Student: The target is the KTSC domain-containing protein from Agrilactobacillus composti.

Target sequence: MIQLIELKLLSQSGNIVTYEFIVESEQRGQVQYNFESGQYRVEQQTITKYPTSYLVHLIAKLAEFSNLNQFPNSYTIAWY

Starting nanobody: QVQLQESGGGLVQAGGSLRLSCAASGRTHIIFRVGWFRQAPGKEREFVAAVNWREGTTYYADSVKGRFTISRDNAKNTVFLQMNSLKPEDTAVYYCAGSLIDLGYDNEDDYIYWGKGTQVTVSS

Tutor: Every structure and change in binding here is predicted, not measured.

Student: Numbering sequentially, the nanobody's CDR3 residue Ile101 packs against target Tyr40, Leu55, Val56 and Ile59. Would Ile101→Glu improve on the parent sequence?

Tutor: No, it's a large predicted setback, with no reliable pose. Burying a charge in that hydrophobic patch is probably costly.

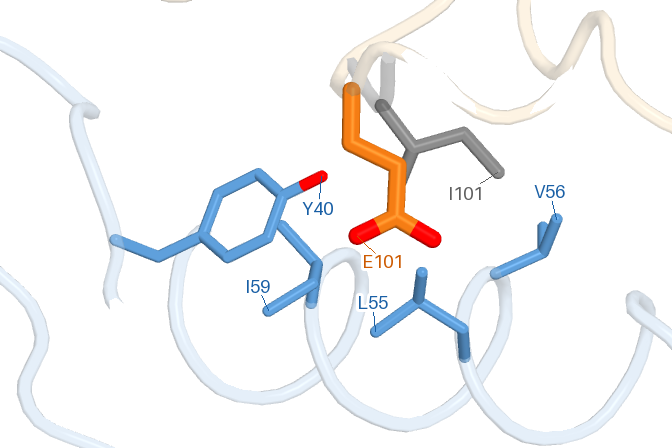
Ile101→Glu overlaid on the parent's pose near target Tyr40, Leu55, Val56 and Ile59, with the old side chain gray, the new orange and target residues blue. These views use one predicted model apiece and draw its polar contacts as dashes; only those that persist from model to model count as bonds in the text.

Student: In CDR1, Ile30 rests on target Gly38; in CDR2, Arg54 grazes target Ser37. With Ile30→Asn and Arg54→Glu, would binding strengthen?

Tutor: No, predicted binding weakens sharply, leaving no trustworthy pose. Lost hydrophobic packing or the reversed charge could be responsible.

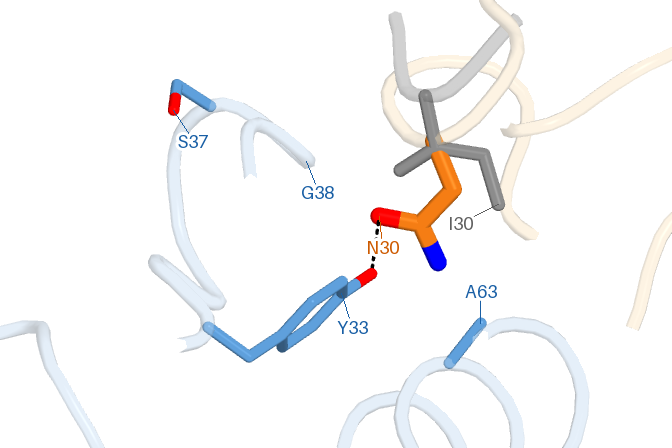
Ile30→Asn near target Ser37 and Gly38.

Student: CDR3's Leu100 packs against target Ile59. Is binding impaired by Leu100→Ile together with Ile30→Thr, beside target Gly38?

Tutor: Yes, severely, in the prediction, and the pose is uncertain. Threonine offers less nonpolar surface and isoleucine branches earlier than leucine; either might spoil the fit.

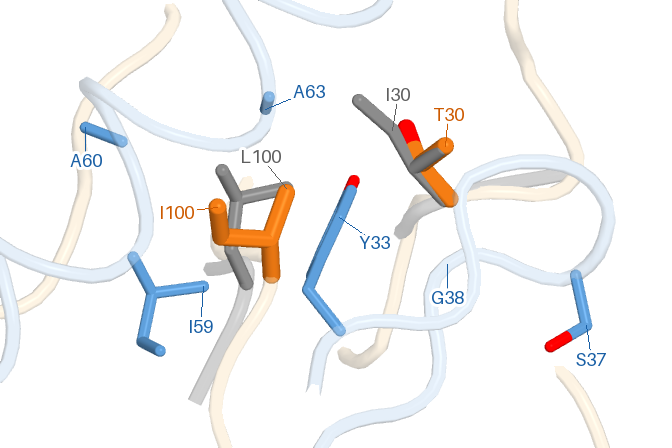
Leu100→Ile and Ile30→Thr near target Gly38 and Ile59.

Student: Would Leu100→Met alone, at that contact with target Ile59, be an improvement?

Tutor: No, it's a major predicted setback, without a dependable pose. Methionine is hydrophobic too, so leucine's shape seems to matter.

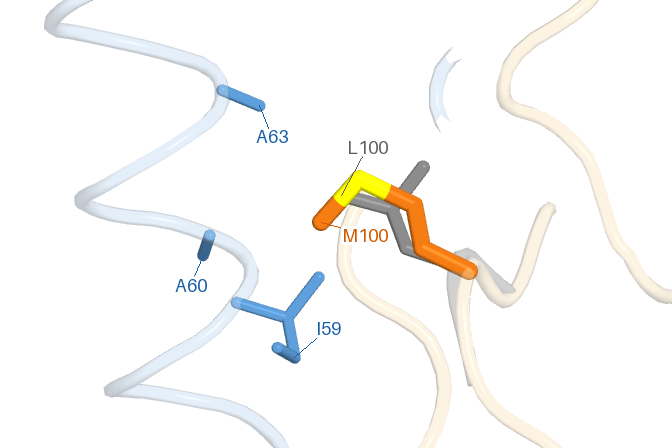
Leu100→Met near target Ile59, Ala60 and Ala63.

Student: CDR1's His29 hydrogen-bonds to the target's Glu36 backbone and touches its Ser37. Would His29→Ser strengthen binding?

Tutor: No, predicted binding stays about the same, so the parent stays. Serine keeps the hydrogen bond, suggesting the ring is dispensable, although nanobody Arg27 loses its bond to target Ala63.

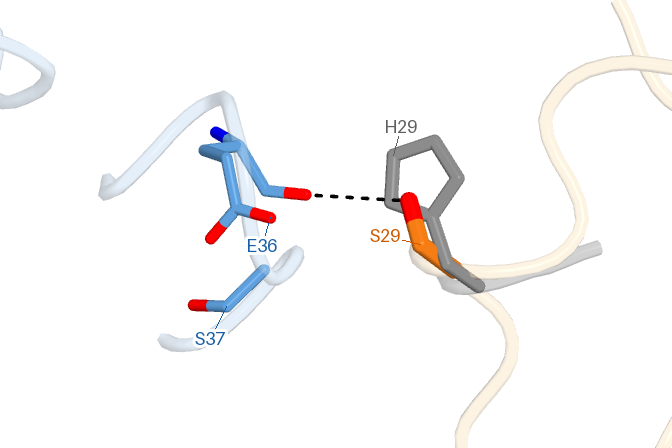
His29→Ser near target Glu36 and Ser37.

Student: CDR1's Arg27 hydrogen-bonds to target Ala63 and Ser66 and touches Asn67, while CDR3's Leu103 contacts target Thr52 and Leu55. Do Arg27→Thr and Leu103→Tyr impair binding?

Tutor: Yes, heavily; the prediction yields no credible pose. Threonine may fall short of the target helix, or tyrosine may crowd it.

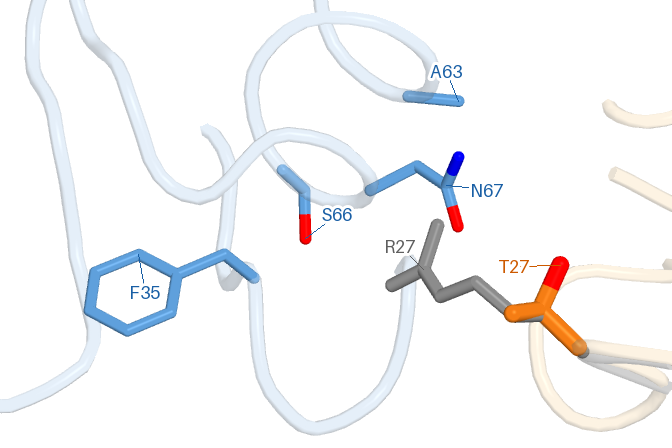
Arg27→Thr overlaid on the parent's pose near target Ala63, Ser66 and Asn67.

Student: CDR3's Asp110 hydrogen-bonds to target Thr52. Would Asp110→Arg, with Ile30→Thr over target Gly38, beat the parent?

Tutor: No, it's a large predicted step back, with no settled pose. Every design replacing Ile30 so far fares badly, but each includes another swap, so blame remains unclear.

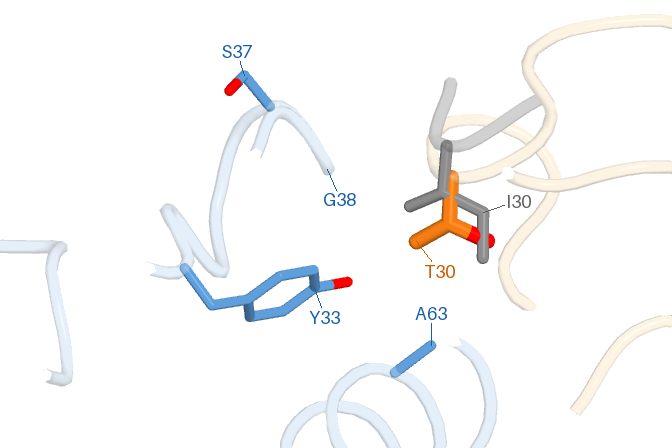
Ile30→Thr near target Ser37 and Gly38.

Student: CDR1's Phe32 has no steady target contact. If the nanobody carried Phe32→Gln, would binding strengthen?

Tutor: Yes, it's predicted to strengthen, and this becomes the parent sequence. Glutamine hydrogen-bonds to the backbone of target Ser37 and Gly38, which phenylalanine's ring cannot do, likely explaining the gain. Nanobody His29 shifts its bond to target Phe35, and nanobody Arg54 now packs against target Gln39.

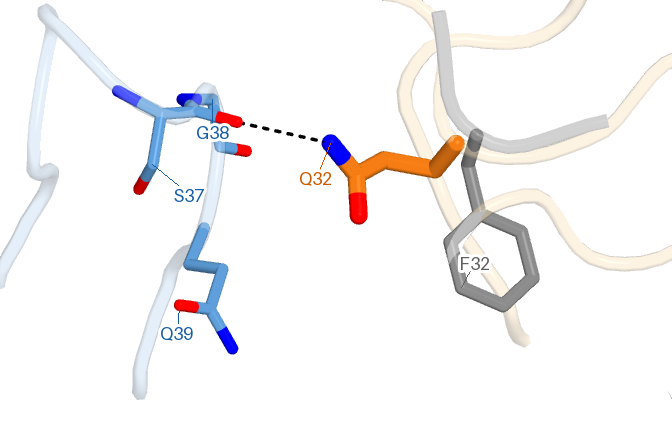
Phe32→Gln near target Ser37, Gly38 and Gln39.

Student: Now His29 bonds to target Phe35 and touches Glu36, while Asp110 bonds to target Thr52 and touches Val56. Do His29→Ser and Asp110→Thr impair binding?

Tutor: Not at all; predicted binding is enhanced, and both carry forward. Ser29 bonds to the target's Glu36 backbone, and nanobody Arg27 takes over the Phe35 backbone. Thr110 packs against target Thr52 and Val56 without the hydrogen bond. An uncharged residue may suit that spot, though neither swap is isolated in this parent.

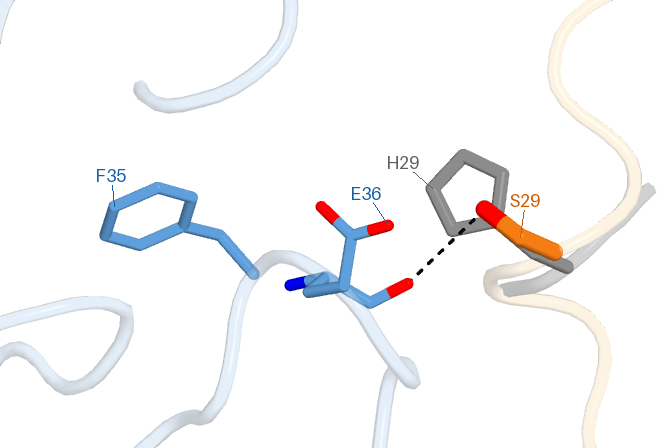
His29→Ser near target Phe35 and Glu36.

Student: Arg54 now bonds to the target's Ser37 backbone and packs against its Gln39; CDR3's Ile112 skims target Val56 and Ala60. Would Arg54→Phe with Ile112→Pro improve matters?

Tutor: No, that's a big predicted setback. Phe54 keeps only the packing, and Pro112 grazes target Val56. Nanobody Gln32 and Asp102 lose their bonds to target Ser37 and Tyr40, respectively. Losing arginine's hydrogen bond may hurt, or proline may distort CDR3.

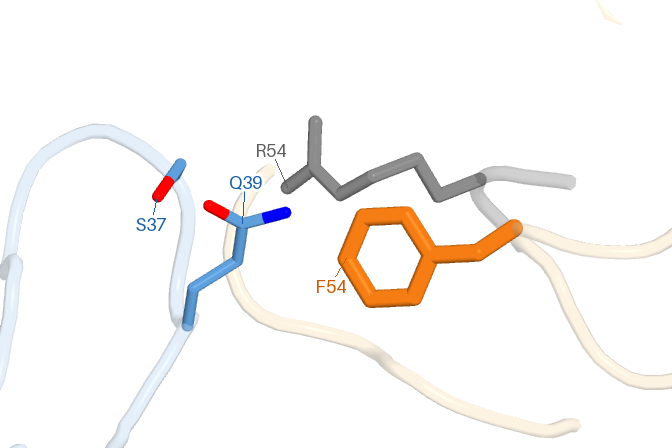
Arg54→Phe near target Ser37 and Gln39.

Student: CDR3's Gly104 makes no lasting contact. Would Gly104→Asp, with Ile112→Val at that glancing contact, strengthen binding?

Tutor: Yes, predicted binding gets stronger, making this the parent sequence. Asp104 packs against and hydrogen-bonds to target Thr52, while Val112 only brushes target Val56. The new bond is a plausible reason, but the swaps arrive together.

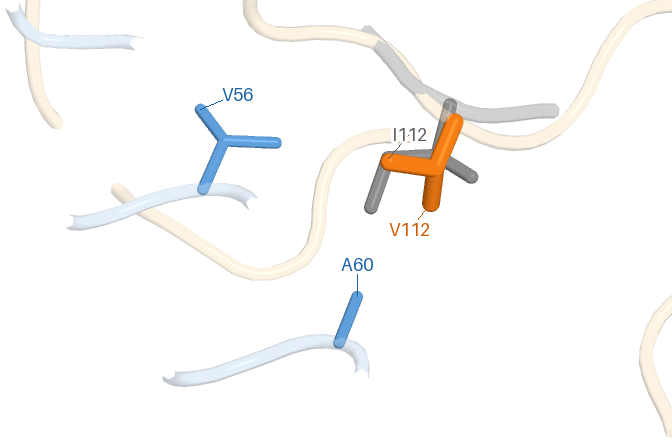
Ile112→Val near target Val56 and Ala60.

Student: Arg27 contacts target Phe35, Ala63, Ser66 and Asn67; Leu100 sits against target Ile59 and Ala60. Is binding impaired by Arg27→Val and Leu100→Arg?

Tutor: Yes, greatly, with no convincing predicted pose. Valine's side chain cannot hydrogen-bond, and arginine brings charge to a hydrophobic surface; either could be enough.

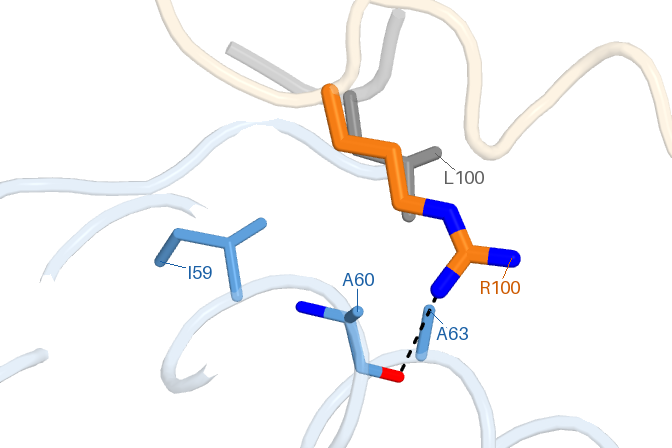
Leu100→Arg near target Ile59, Ala60 and Ala63.

Student: Leu103 packs against target Leu55, and CDR3's Asp109 grazes target Val56. Would Leu103→Glu with Asp109→Glu improve on the parent?

Tutor: No, it's a predicted lateral change, and neither is kept. Both contacts persist, though nanobody Leu100 loses target Ile59 and nanobody Asp102 loses its bond to target Tyr40. Perhaps Glu103 packs with its stem, leaving its charge in water.

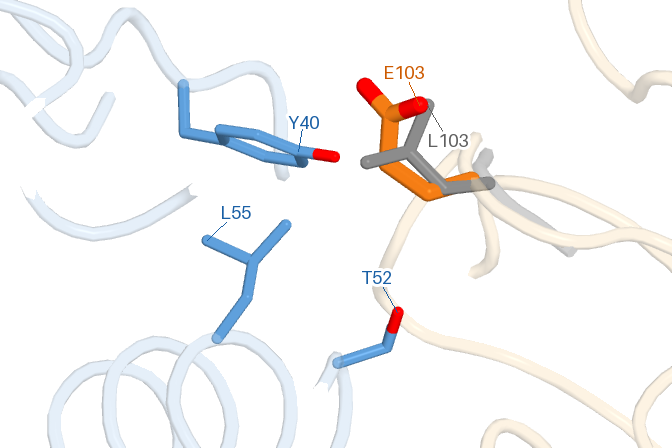
Leu103→Glu near target Tyr40, Thr52 and Leu55.

Student: Arg54 contacts target Ser37 and Gln39, and Asp104 bonds to target Thr52. With Arg54→Ser and Asp104→Leu, would binding strengthen?

Tutor: No, it's expected to weaken greatly. Ser54 makes no steady contact, and Leu104 touches target Thr52 without hydrogen bonding. Either loss could account for it.

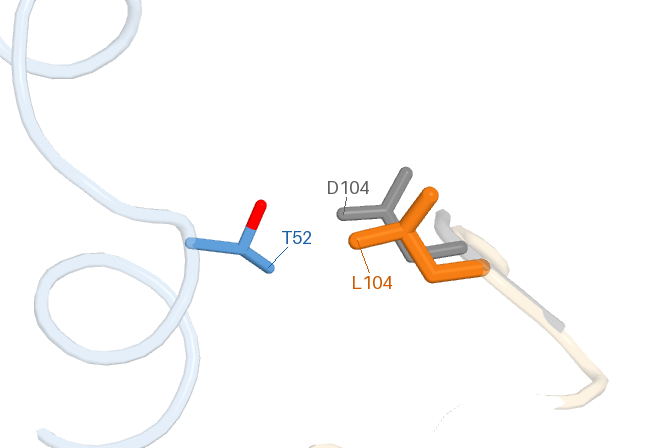
Asp104→Leu near target Thr52.

Student: Does Asp109→Glu alone, at the faint contact with target Val56, impair binding?

Tutor: No, predicted binding is preserved, and the parent stays. Glutamate keeps the same charge and slight touch. This suggests Leu103→Glu is roughly neutral in the earlier pair too.

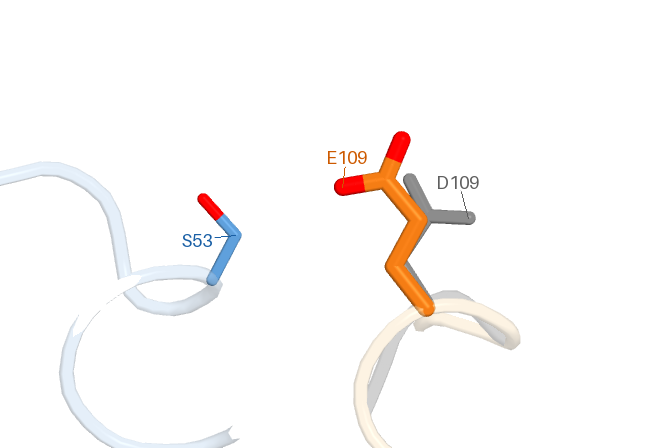
Asp109→Glu near target Ser53.

Student: Would Ile30→Tyr, over target Gly38, and Asp109→Ala, beside target Val56, improve the design?

Tutor: No, it's a large predicted setback. Tyr30 contacts target Phe35, Ser37, Gly38, Ala63 and Ser66, even adding hydrogen bonds, but nanobody Arg27, Ser29 and Gln32 each lose a bond to the target loop's backbone. The ring may displace its neighbors, although Ala109, still grazing target Val56, could contribute.

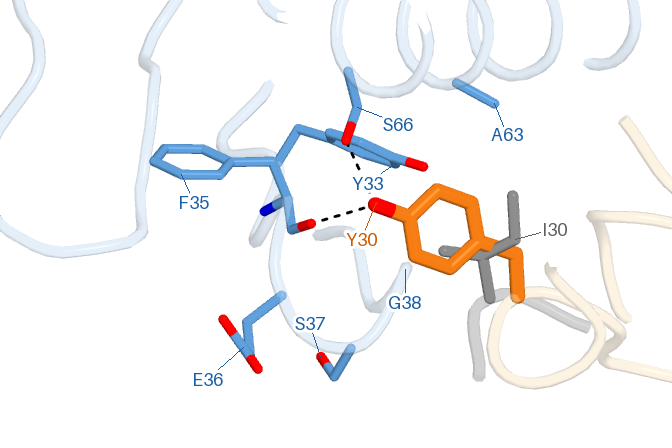
Ile30→Tyr near target Phe35, Ser37, Gly38, Ala63 and Ser66.

Student: Ile101 packs against target Tyr40, Leu55, Val56 and Ile59, and Thr110 against target Thr52 and Val56. Would Ile101→Val with Thr110→Met strengthen binding?

Tutor: No, predicted binding weakens sharply. Both keep the same partners, so the contacts don't explain it. Valine might underfill the patch, or methionine fit awkwardly.

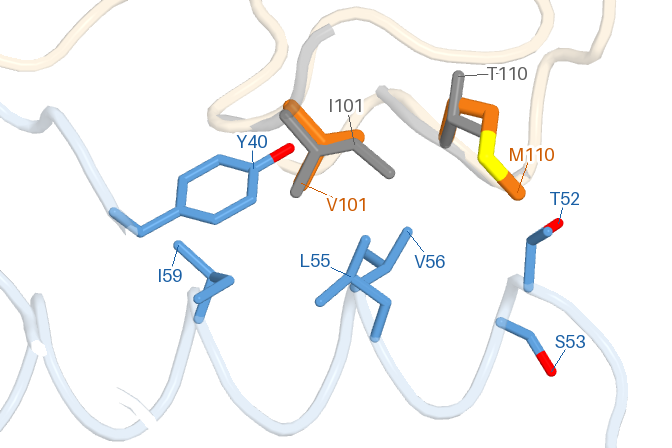
Ile101→Val and Thr110→Met near target Tyr40, Thr52, Leu55, Val56 and Ile59.

Student: Which design is best overall?

Tutor: The one carrying His29→Ser, Phe32→Gln, Gly104→Asp, Asp110→Thr and Ile112→Val. It is predicted to bind far better than the start, with a confidently modelled interface.

Final sequence: QVQLQESGGGLVQAGGSLRLSCAASGRTSIIQRVGWFRQAPGKEREFVAAVNWREGTTYYADSVKGRFTISRDNAKNTVFLQMNSLKPEDTAVYYCAGSLIDLDYDNEDTYVYWGKGTQVTVSS

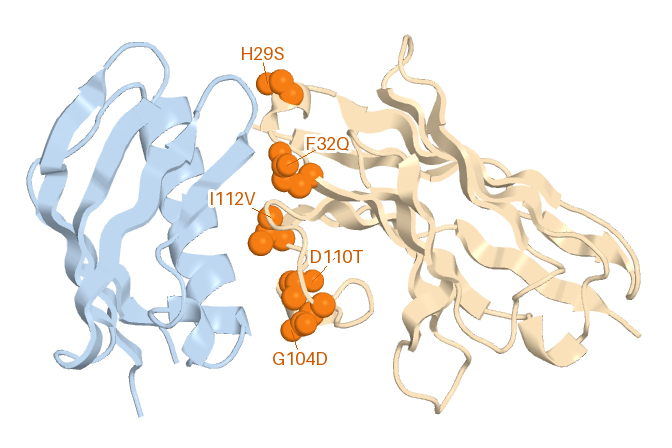
The final complex, with the target pale blue, the nanobody pale orange and changed side chains as orange spheres.

Student: What does this target want from a binder?

Tutor: The predictions favor nanobody Leu100 and Ile101 against the hydrophobic patch of target Tyr40, Leu55, Val56, Ile59 and Ala60. Avoid charge there; even conservative swaps look risky.

Around that core, they favor hydrogen bonding. Nanobody Arg27, Ser29, Gln32 and Arg54 engage the target backbone from Phe35 to Gly38, with Arg27 also reaching target Ala63 and Ser66. Nanobody Asp102 and Asp104 bond to target Tyr40 and Thr52, with compact Thr110 packed nearby. Gln32 is the clearest gain, while nanobody positions 103 and 109 tolerate glutamate.

Keep Ile30 and both arginines, though that evidence comes from paired swaps, and avoid bulk that adds contacts at the expense of neighboring hydrogen bonds.